# Minibinder variants against a putative ABC transport ATP-binding protein

The target is a putative ABC transport system ATP-binding protein from Bacillaceae.

Target sequence: MLFAIKDLVYKDILEIGEMDIPENKNTCIIGESGGGKSTLLKMFNKMYIPDKGTIHYKGNPIKDMDPVNLRREVVMISQTPLLFGDTIEENLQKGLIFSEKQTASREEMTQALKIVKLDKDLDTDAKELSGGERQRLSLGRVLLMKPEAYLLDEPTSALDEETELEVMKSFIVAAREHGGTVVMVTHSTNVAEQYGDEIIRISKR

Starting binder: PTKVELFKALVKAKDSEIDAIADRLMVGLTAKEFEEIEEASKEIGSPRANKVLEATFIARQLFPFEKQANVLKEFVRENQ

Structure prediction before any mutation:
């Protein structure tokens, strides 16, 4: 079990009696906008704290975990892609450098770009990338970090539907091959039905 | 100053002000305070507030406590 939630309450937004998120299965959390999906994701890596209840990560209560160590294992990809350097290569390496891990080979970086469908050379000026290309670069960066859990908050909002399906399919396969688990939130039932091994619906309060 | 006031100041900061504000913002920043900062950023609603919020988020997510302030300074300057 990747995450286990019991008796979770957060303001008038979230009330969850019990929710289990399995390891090695892609879980999609769906529901209406403003229903607390993004808020719940932020609780899995302690960016937010619930008012009541417990969250266990791999059997251990997260309240007792060091937040930085947890966040290196449980990495959230937000909707606002920032640049961390001048080139695609620099941006891809920064996730590993930031987490104090060994840098990637050129072959690993080229493969990450292929997985996220970003057909650009490693020496490309990152400032020339579109918003959608920057989001794919962010996905590639996190993929190279090989975390235990990937928390994706509407990860393809800047992509068209066909490209979204291809990128997300390739990303999920690669994450699973690295031994990681994907947990995503989306308002799109089509996305959830295509990618979710498990689908969890939360209701707006 | 509260963490929310420091965040708002960082959104408006000139280059010469960034270091002092970022240092004070990141020292002992709690999850509750980060939540308040995110709400404040939504109230501002500007692209710059959103970029500063994201820089704070990434600094907290990816870096040991001792490095977070310096990382925030770098990201705020780079993503003007």
């Amino acid at each position: 079990m990747l995450f286990a939630i019991k008796d979770l309450v957060y303001k008038d937004i979230l009330e969850i009696g019990e929710m289990d998120i399995p390891e090695n299965k892609n879980t999609c959390i769906i529901g209406e906008s403003g229903g607390g999906k993004s808020t719940l994701l932020k609780m899995f890596n302690k960016m937010y704290i619930p008012d009541k209840g417990t969250i266990h990560y791999k059997g251990n209560p997260i309240k007792d975990m060091d937040p930085v160590n947890l966040r290196r294992e449980v990495v959230m990809i937000s909707q606002t892609p920032l640049l961390f350097g001048d080139t695609i290569e620099e941006n891809l390496q920064k996730g590993l450098i930031f987490s104090e891990k060994q840098t990637a080979s050129r072959e690993e970086m080229t493969q990450a770009l292929k997985i996220v469908k970003l057909d650009k050379d490693l020496d490309t000026d990152a400032k020339e990338l579109s918003g959608g290309e920057r989001q794919r670069l962010s996905l590639g960066r996190v993929l190279l970090m090989k975390p235990e859990a990937y928390l994706l908050d509407e990860p393809t909002s800047a992509l068209d539907e066909e490209t979204e399906l291809e990128v997300m399919k390739s990303f999920i396969v690669a994450a699973r091959e690295h031994g990681g688990t994907v947990v995503m939130v989306t308002h799109s039932t089509n996305v959830a039905e295509q990618y979710g091994d498990e689908i969890i619906r939360i209701s707006k309060r | 100053p509260t963490k929310v006031e420091l965040f708002k100041a960082l959104v408006k900061a000139k280059d010469s002000e960034i270091d002092a504000i970022a240092d004070r913002l990141m020292v002992g920043l709690t999850a509750k305070e980060f939540e308040e900062i995110e709400e404040a950023s939504k109230e501002i609603g500007s692209p710059r507030a959103n970029k500063v919020l994201e820089a704070t988020f990434i600094a907290r997510q990816l870096f040991p406590f001792e490095k977070q302030a310096n990382v925030l300074k770098e990201f705020v300057r780079e993503n003007q």

All structures are predicted, and each binding outcome is computed from them rather than measured.

## 1. E38R and N50H

For the E38R/N50H variant, predicted binding deteriorates sharply. In the starting design, binder Glu38 forms a salt bridge with target Lys42 and a hydrogen bond with target Tyr48, while binder Asn50 only grazes target Thr80. The variant cannot be placed reliably. Arginine plausibly repels the lysine, though the two mutations are not separated. The start remains the template.

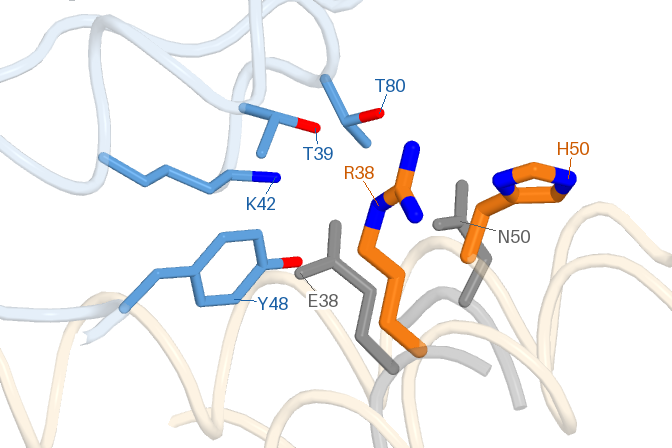
E38R and N50H near target Lys42, Tyr48 and Thr80, with old side chains gray, new ones orange and target residues blue. Throughout, dashed lines are the polar contacts of just the one model drawn; the discussion ignores those that don't recur across predictions.

## 2. F34L and L53Y

The computed result for F34L with L53Y is a probable gain in affinity. Binder Leu53, on helix 4, has no stable partner, whereas tyrosine hydrogen-bonds to target Lys42 and Tyr48. On binder helix 3, the smaller Leu34 still meets target Tyr48 but gives up target Met47. The added reach and hydroxyl of tyrosine may explain the gain. Both mutations enter the template.

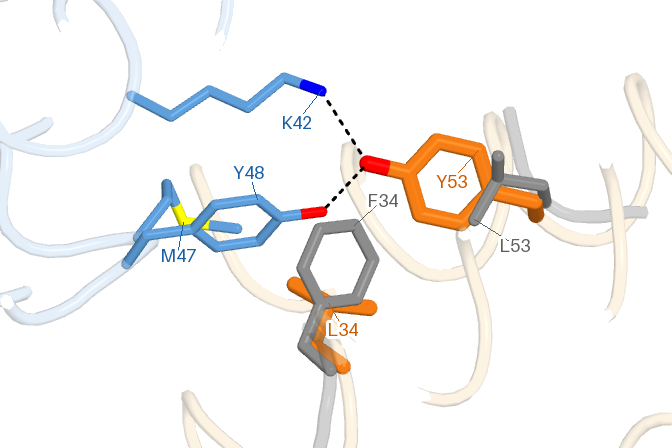
F34L and L53Y with target Lys42, Met47 and Tyr48.

## 3. Q61V

If Q61V is made, binding is expected to be far poorer. Binder Gln61, on helix 4, hydrogen-bonds to target Asn45 and the backbone of target Met76, and lies against target Met47 and Arg71. Valine is shorter and has no amide to make those bonds, which may be why no dependable complex emerges.

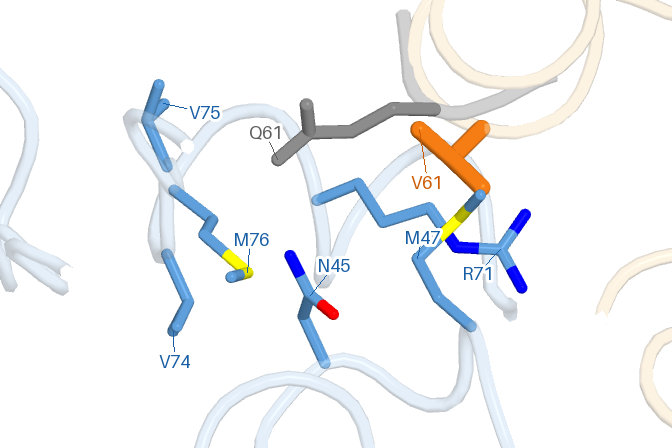
Q61V laid onto the template's pose, near target Asn45, Met47, Arg71 and Met76.

## 4. Q61Y

For the Q61Y variant, modelled binding falls steeply, and the binder's placement becomes uncertain. Tyrosine can form hydrogen bonds, but its rigid ring probably cannot bring the hydroxyl to where the glutamine amide meets target Asn45 and Met76. The template keeps Gln61.

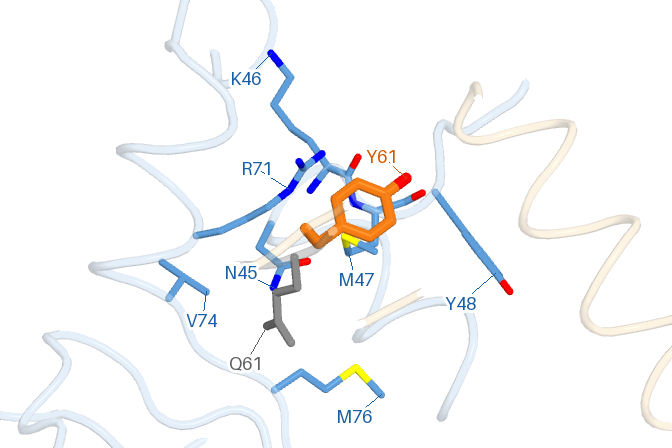
Q61Y laid onto the template's pose, near target Asn45, Met47, Tyr48 and Met76.

## 5. R60W

The prediction for R60W is a large loss in affinity. Binder Arg60, on helix 4, rests on target Met47 and makes a backbone hydrogen bond to target Arg71, despite their like charges. Tryptophan removes that charge pairing but yields no convincing complex, perhaps because its bulky ring fits poorly where a flexible chain lay. Arg60 stays.

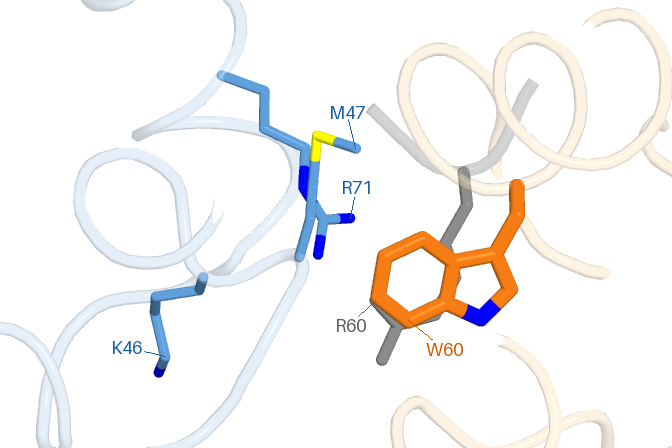
R60W with target Lys46, Met47 and Arg71.

## 6. F65P

If F65P is made, binding is predicted to be better. Binder Phe65 has no consistent target contact, and proline only brushes target Val68, while binder Ala31 loses its packing against target Tyr48. These contacts do not explain the gain. Position 65 begins helix 5, where proline may help fix the backbone. F65P joins the template.

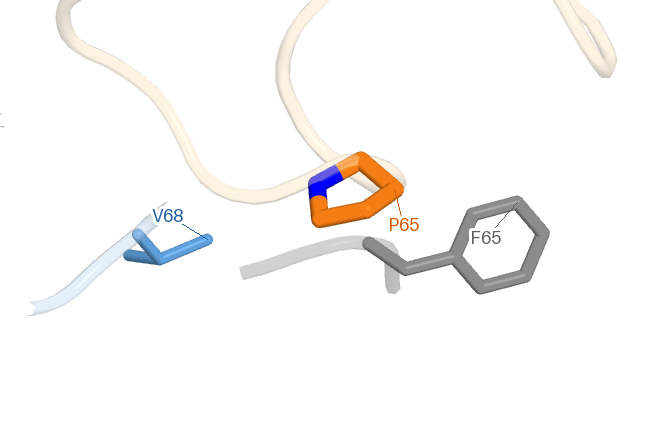
F65P beside target Val68.

## 7. F57Y and P65M

For the F57Y/P65M variant, computed binding deteriorates greatly, with no well-defined arrangement on the target. Binder Phe57, on helix 4, sits against target Lys42, Met47 and Met76, where an added hydroxyl may be hard to bury. P65M also removes the proline just gained beside target Val68. Either could be responsible, and neither is kept.

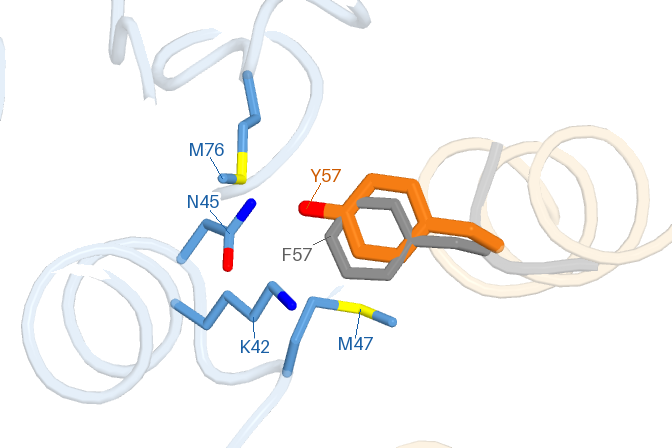
F57Y among target Lys42, Asn45, Met47 and Met76.

## 8. Q61V

On the template containing Pro65, Q61V again gives a large predicted loss in affinity. Binder Gln61 still bonds to target Asn45 and the Met76 backbone, and the valine variant again cannot be positioned with confidence. The improved template apparently does not compensate for the missing amide, and it stands unchanged.

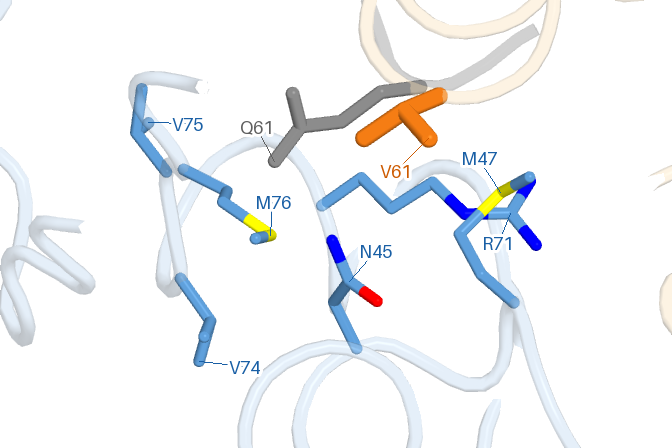
Q61V with target Asn45, Met47, Arg71 and Met76.

## 9. E35I

If E35I is made, binding is expected to be poorer. Binder Glu35, on helix 3, lies against target Tyr10 and Tyr48 and hydrogen-bonds to Tyr10. Isoleucine touches both tyrosines but loses the bond. The cost could come from that loss or from fitting a branched side chain here. The mutation is dropped.

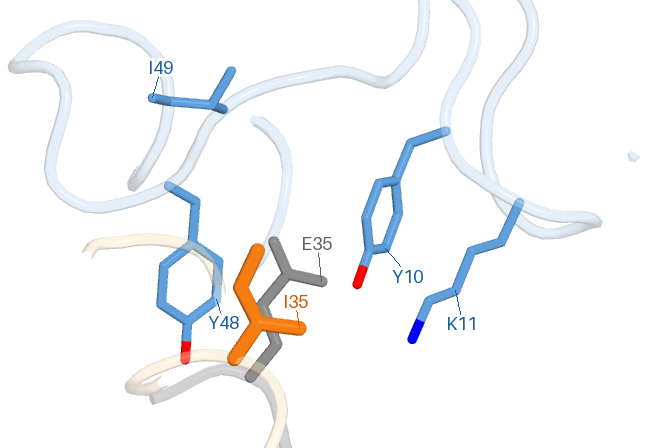
E35I with target Tyr10, Lys11, Tyr48 and Ile49.

## 10. Y53L

For the Y53L variant, predicted binding weakens greatly. Reverting to leucine removes the hydrogen bonds to target Lys42 and Tyr48. Other contacts go too, including the salt bridge from binder Glu39 to target Lys11 and the packing of binder Phe57 against target Met76. This variant isolates binder Tyr53 and suggests that it helps seat the wider interface. The template retains it.

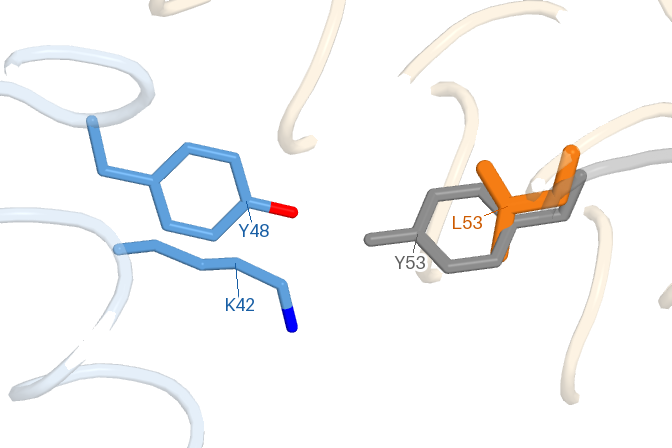
Y53L with target Lys42 and Tyr48.

## 11. L34I, A55L and Q61N

The computed result for L34I, A55L and Q61N together is a large drop in affinity. Binder Ile34 loses contact with target Tyr48, while binder Leu55 reaches target Leu82 more fully than alanine does. Binder Asn61 contacts target Arg71, including through a backbone hydrogen bond, but lacks the bonds to target Asn45 and Met76. Asparagine may be one carbon too short, although its share of the loss is unresolved. None is carried forward.

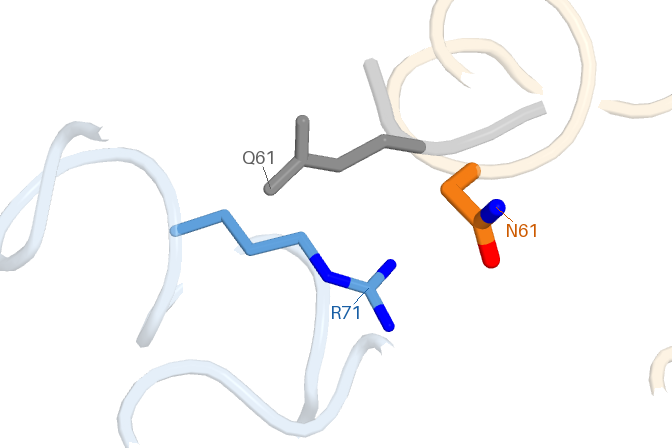
Q61N beside target Arg71, with the old binder laid onto the new pose.

## 12. A31L and F75R

If A31L and F75R are made, modelled binding is much poorer, and no reliable bound position appears. Binder Ala31, on helix 3, lightly touches target Met47, Tyr48 and Ile49, where leucine may crowd the loop. Binder Phe75, on helix 5, meets target Phe84, where arginine would put charge against a nonpolar ring. Either may contribute, and both are discarded.

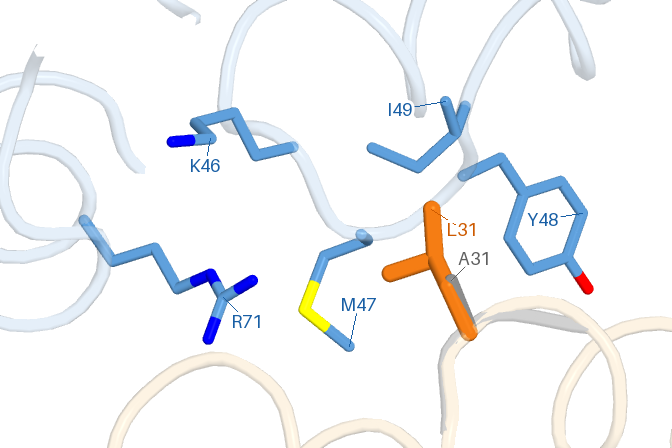
A31L laid onto the template's pose, near target Met47, Tyr48 and Ile49.

## 13. Q61I, F63I and E78L

For the Q61I/F63I/E78L variant, predicted binding deteriorates severely. Binder Ile63 preserves contact with target Phe98, and binder Leu78 trades a like charge near target Asp86 for packing against target Leu83, Phe84 and Gly85. Binder Ile61, however, retains only target Arg71. Its missing hydrogen bonds are the likeliest cause, given the other substitutions there. The template is unchanged.

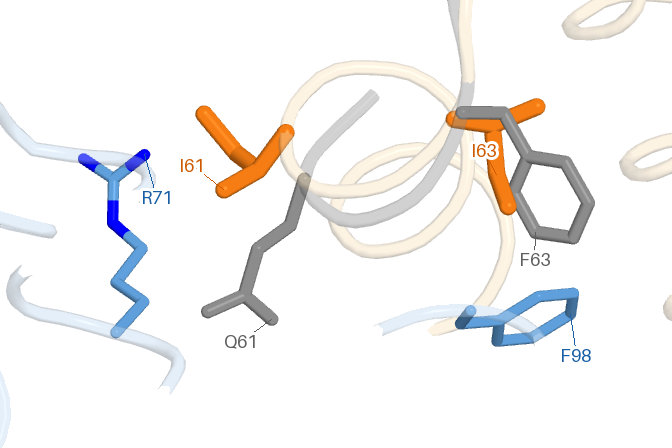
Q61I and F63I near target Arg71 and Phe98, with the old binder laid onto the new pose.

## 14. E35A, K51M and F63A

The prediction for E35A, K51M and F63A together is a large gain in affinity. On binder helix 4, Met51 settles against target Leu82, a nonpolar side chain that lysine only skims. Binder Ala35 gives up target Tyr10 but keeps target Tyr48, and Ala63, in a binder loop, largely leaves target Phe98. Meanwhile, binder Ala31 gains packing against target Tyr48 and Ile49, as does binder Gln61 against target Val75.

Smaller side chains may allow closer seating, but no single mutation can take the credit. The bond to target Tyr10 is dispensable in this combination, so shape may have contributed to the E35I result. All three mutations enter the template.

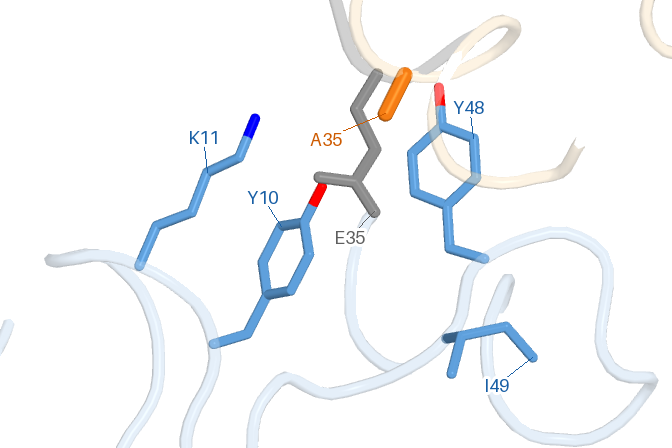
E35A with target Tyr10, Lys11, Tyr48 and Ile49.

## 15. N79Y

If N79Y is made, binding is expected to be comparable. Near the end of binder helix 5, both residues contact target Leu82 and hydrogen-bond to the backbone of target Leu83. Some packing against Leu83 disappears, as does the bond from binder Asn50 to target Thr80, without evident cost. The template keeps Asn79.

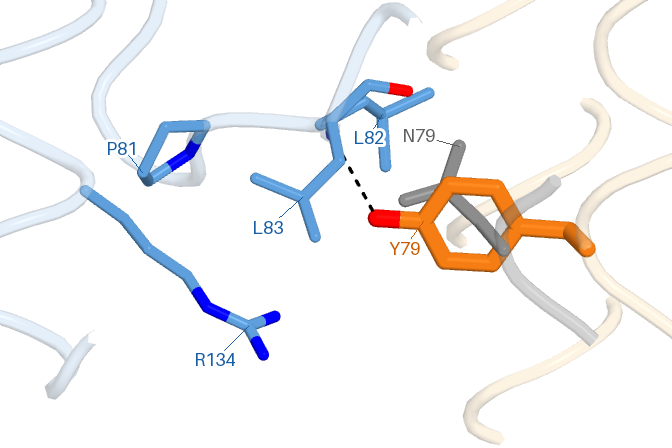
N79Y with target Pro81, Leu82, Leu83 and Arg134.

## 16. I58V

For the I58V variant, modelled binding persists essentially unchanged. On binder helix 4, valine contacts target Leu82 and Phe84 as isoleucine does. That conserved packing may suffice even though other contacts lapse, including that of binder Met51 with target Leu82. Ile58 stays in the template.

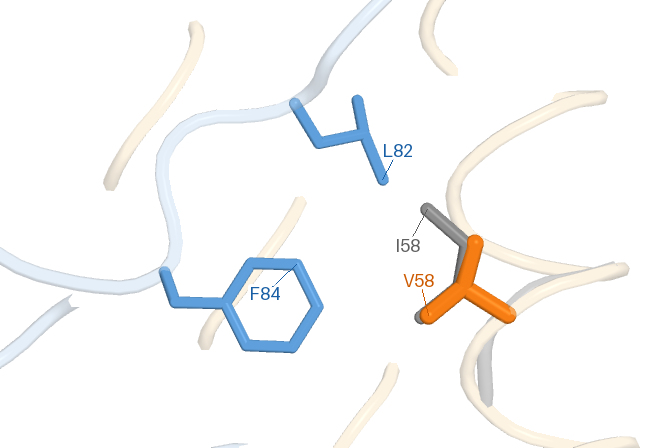
I58V with target Leu82 and Phe84.

## 17. E78V

The computed result for E78V is probably no real difference in affinity. On binder helix 5, valine retains contact with target Leu83 and Gly85 and removes a negative charge near target Asp86, suggesting that this repulsion costs little. The mutation is not adopted.

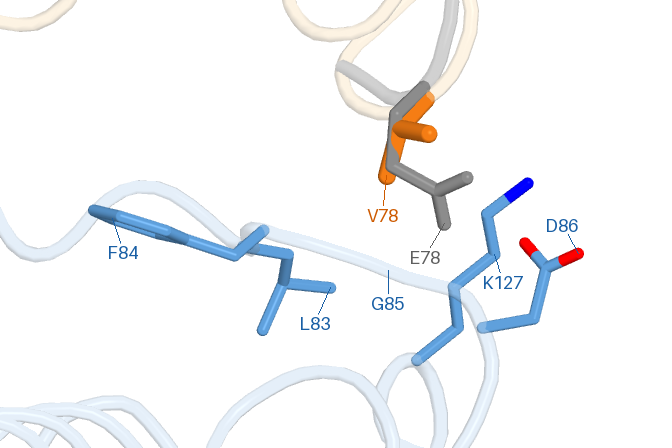
E78V with target Leu83, Gly85 and Asp86.

## What the predictions favor

Variant 14 is the best overall, with a confidently modelled interface and far better predicted binding than the start. It carries F34L, E35A, K51M, L53Y, F63A and F65P.

Final binder: PTKVELFKALVKAKDSEIDAIADRLMVGLTAKELAEIEEASKEIGSPRANMVYEATFIARQLAPPEKQANVLKEFVRENQ

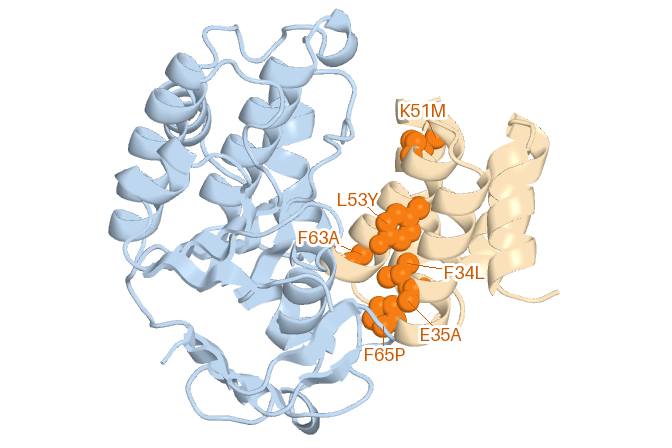
The final complex, with the target pale blue, the binder pale orange and side chains that differ from the start as orange spheres.

The predictions favor precisely placed polar groups on binder helix 4: Gln61 for target Asn45 and the Met76 backbone, and Tyr53 for target Lys42 and Tyr48, which binder Glu38 also engages. Nonpolar packing surrounds these bonds. Binder Phe57 covers target Met47 and Met76, while binder Met51, Ile58, Leu62 and Phe75 cover the target's Leu82, Phe84 and Phe98 surface. Proline is favored at binder position 65, and the best combination has alanine at 31, 35 and 63. Valine at 58 or 78 and tyrosine at 79 are tolerated.

The predictions disfavor replacing binder Gln61, or placing leucine at 53, tryptophan at 60 or isoleucine at 35. Arginine at 38 or 75, tyrosine at 57 and leucine at 31 also warrant caution, though each appears only alongside another mutation.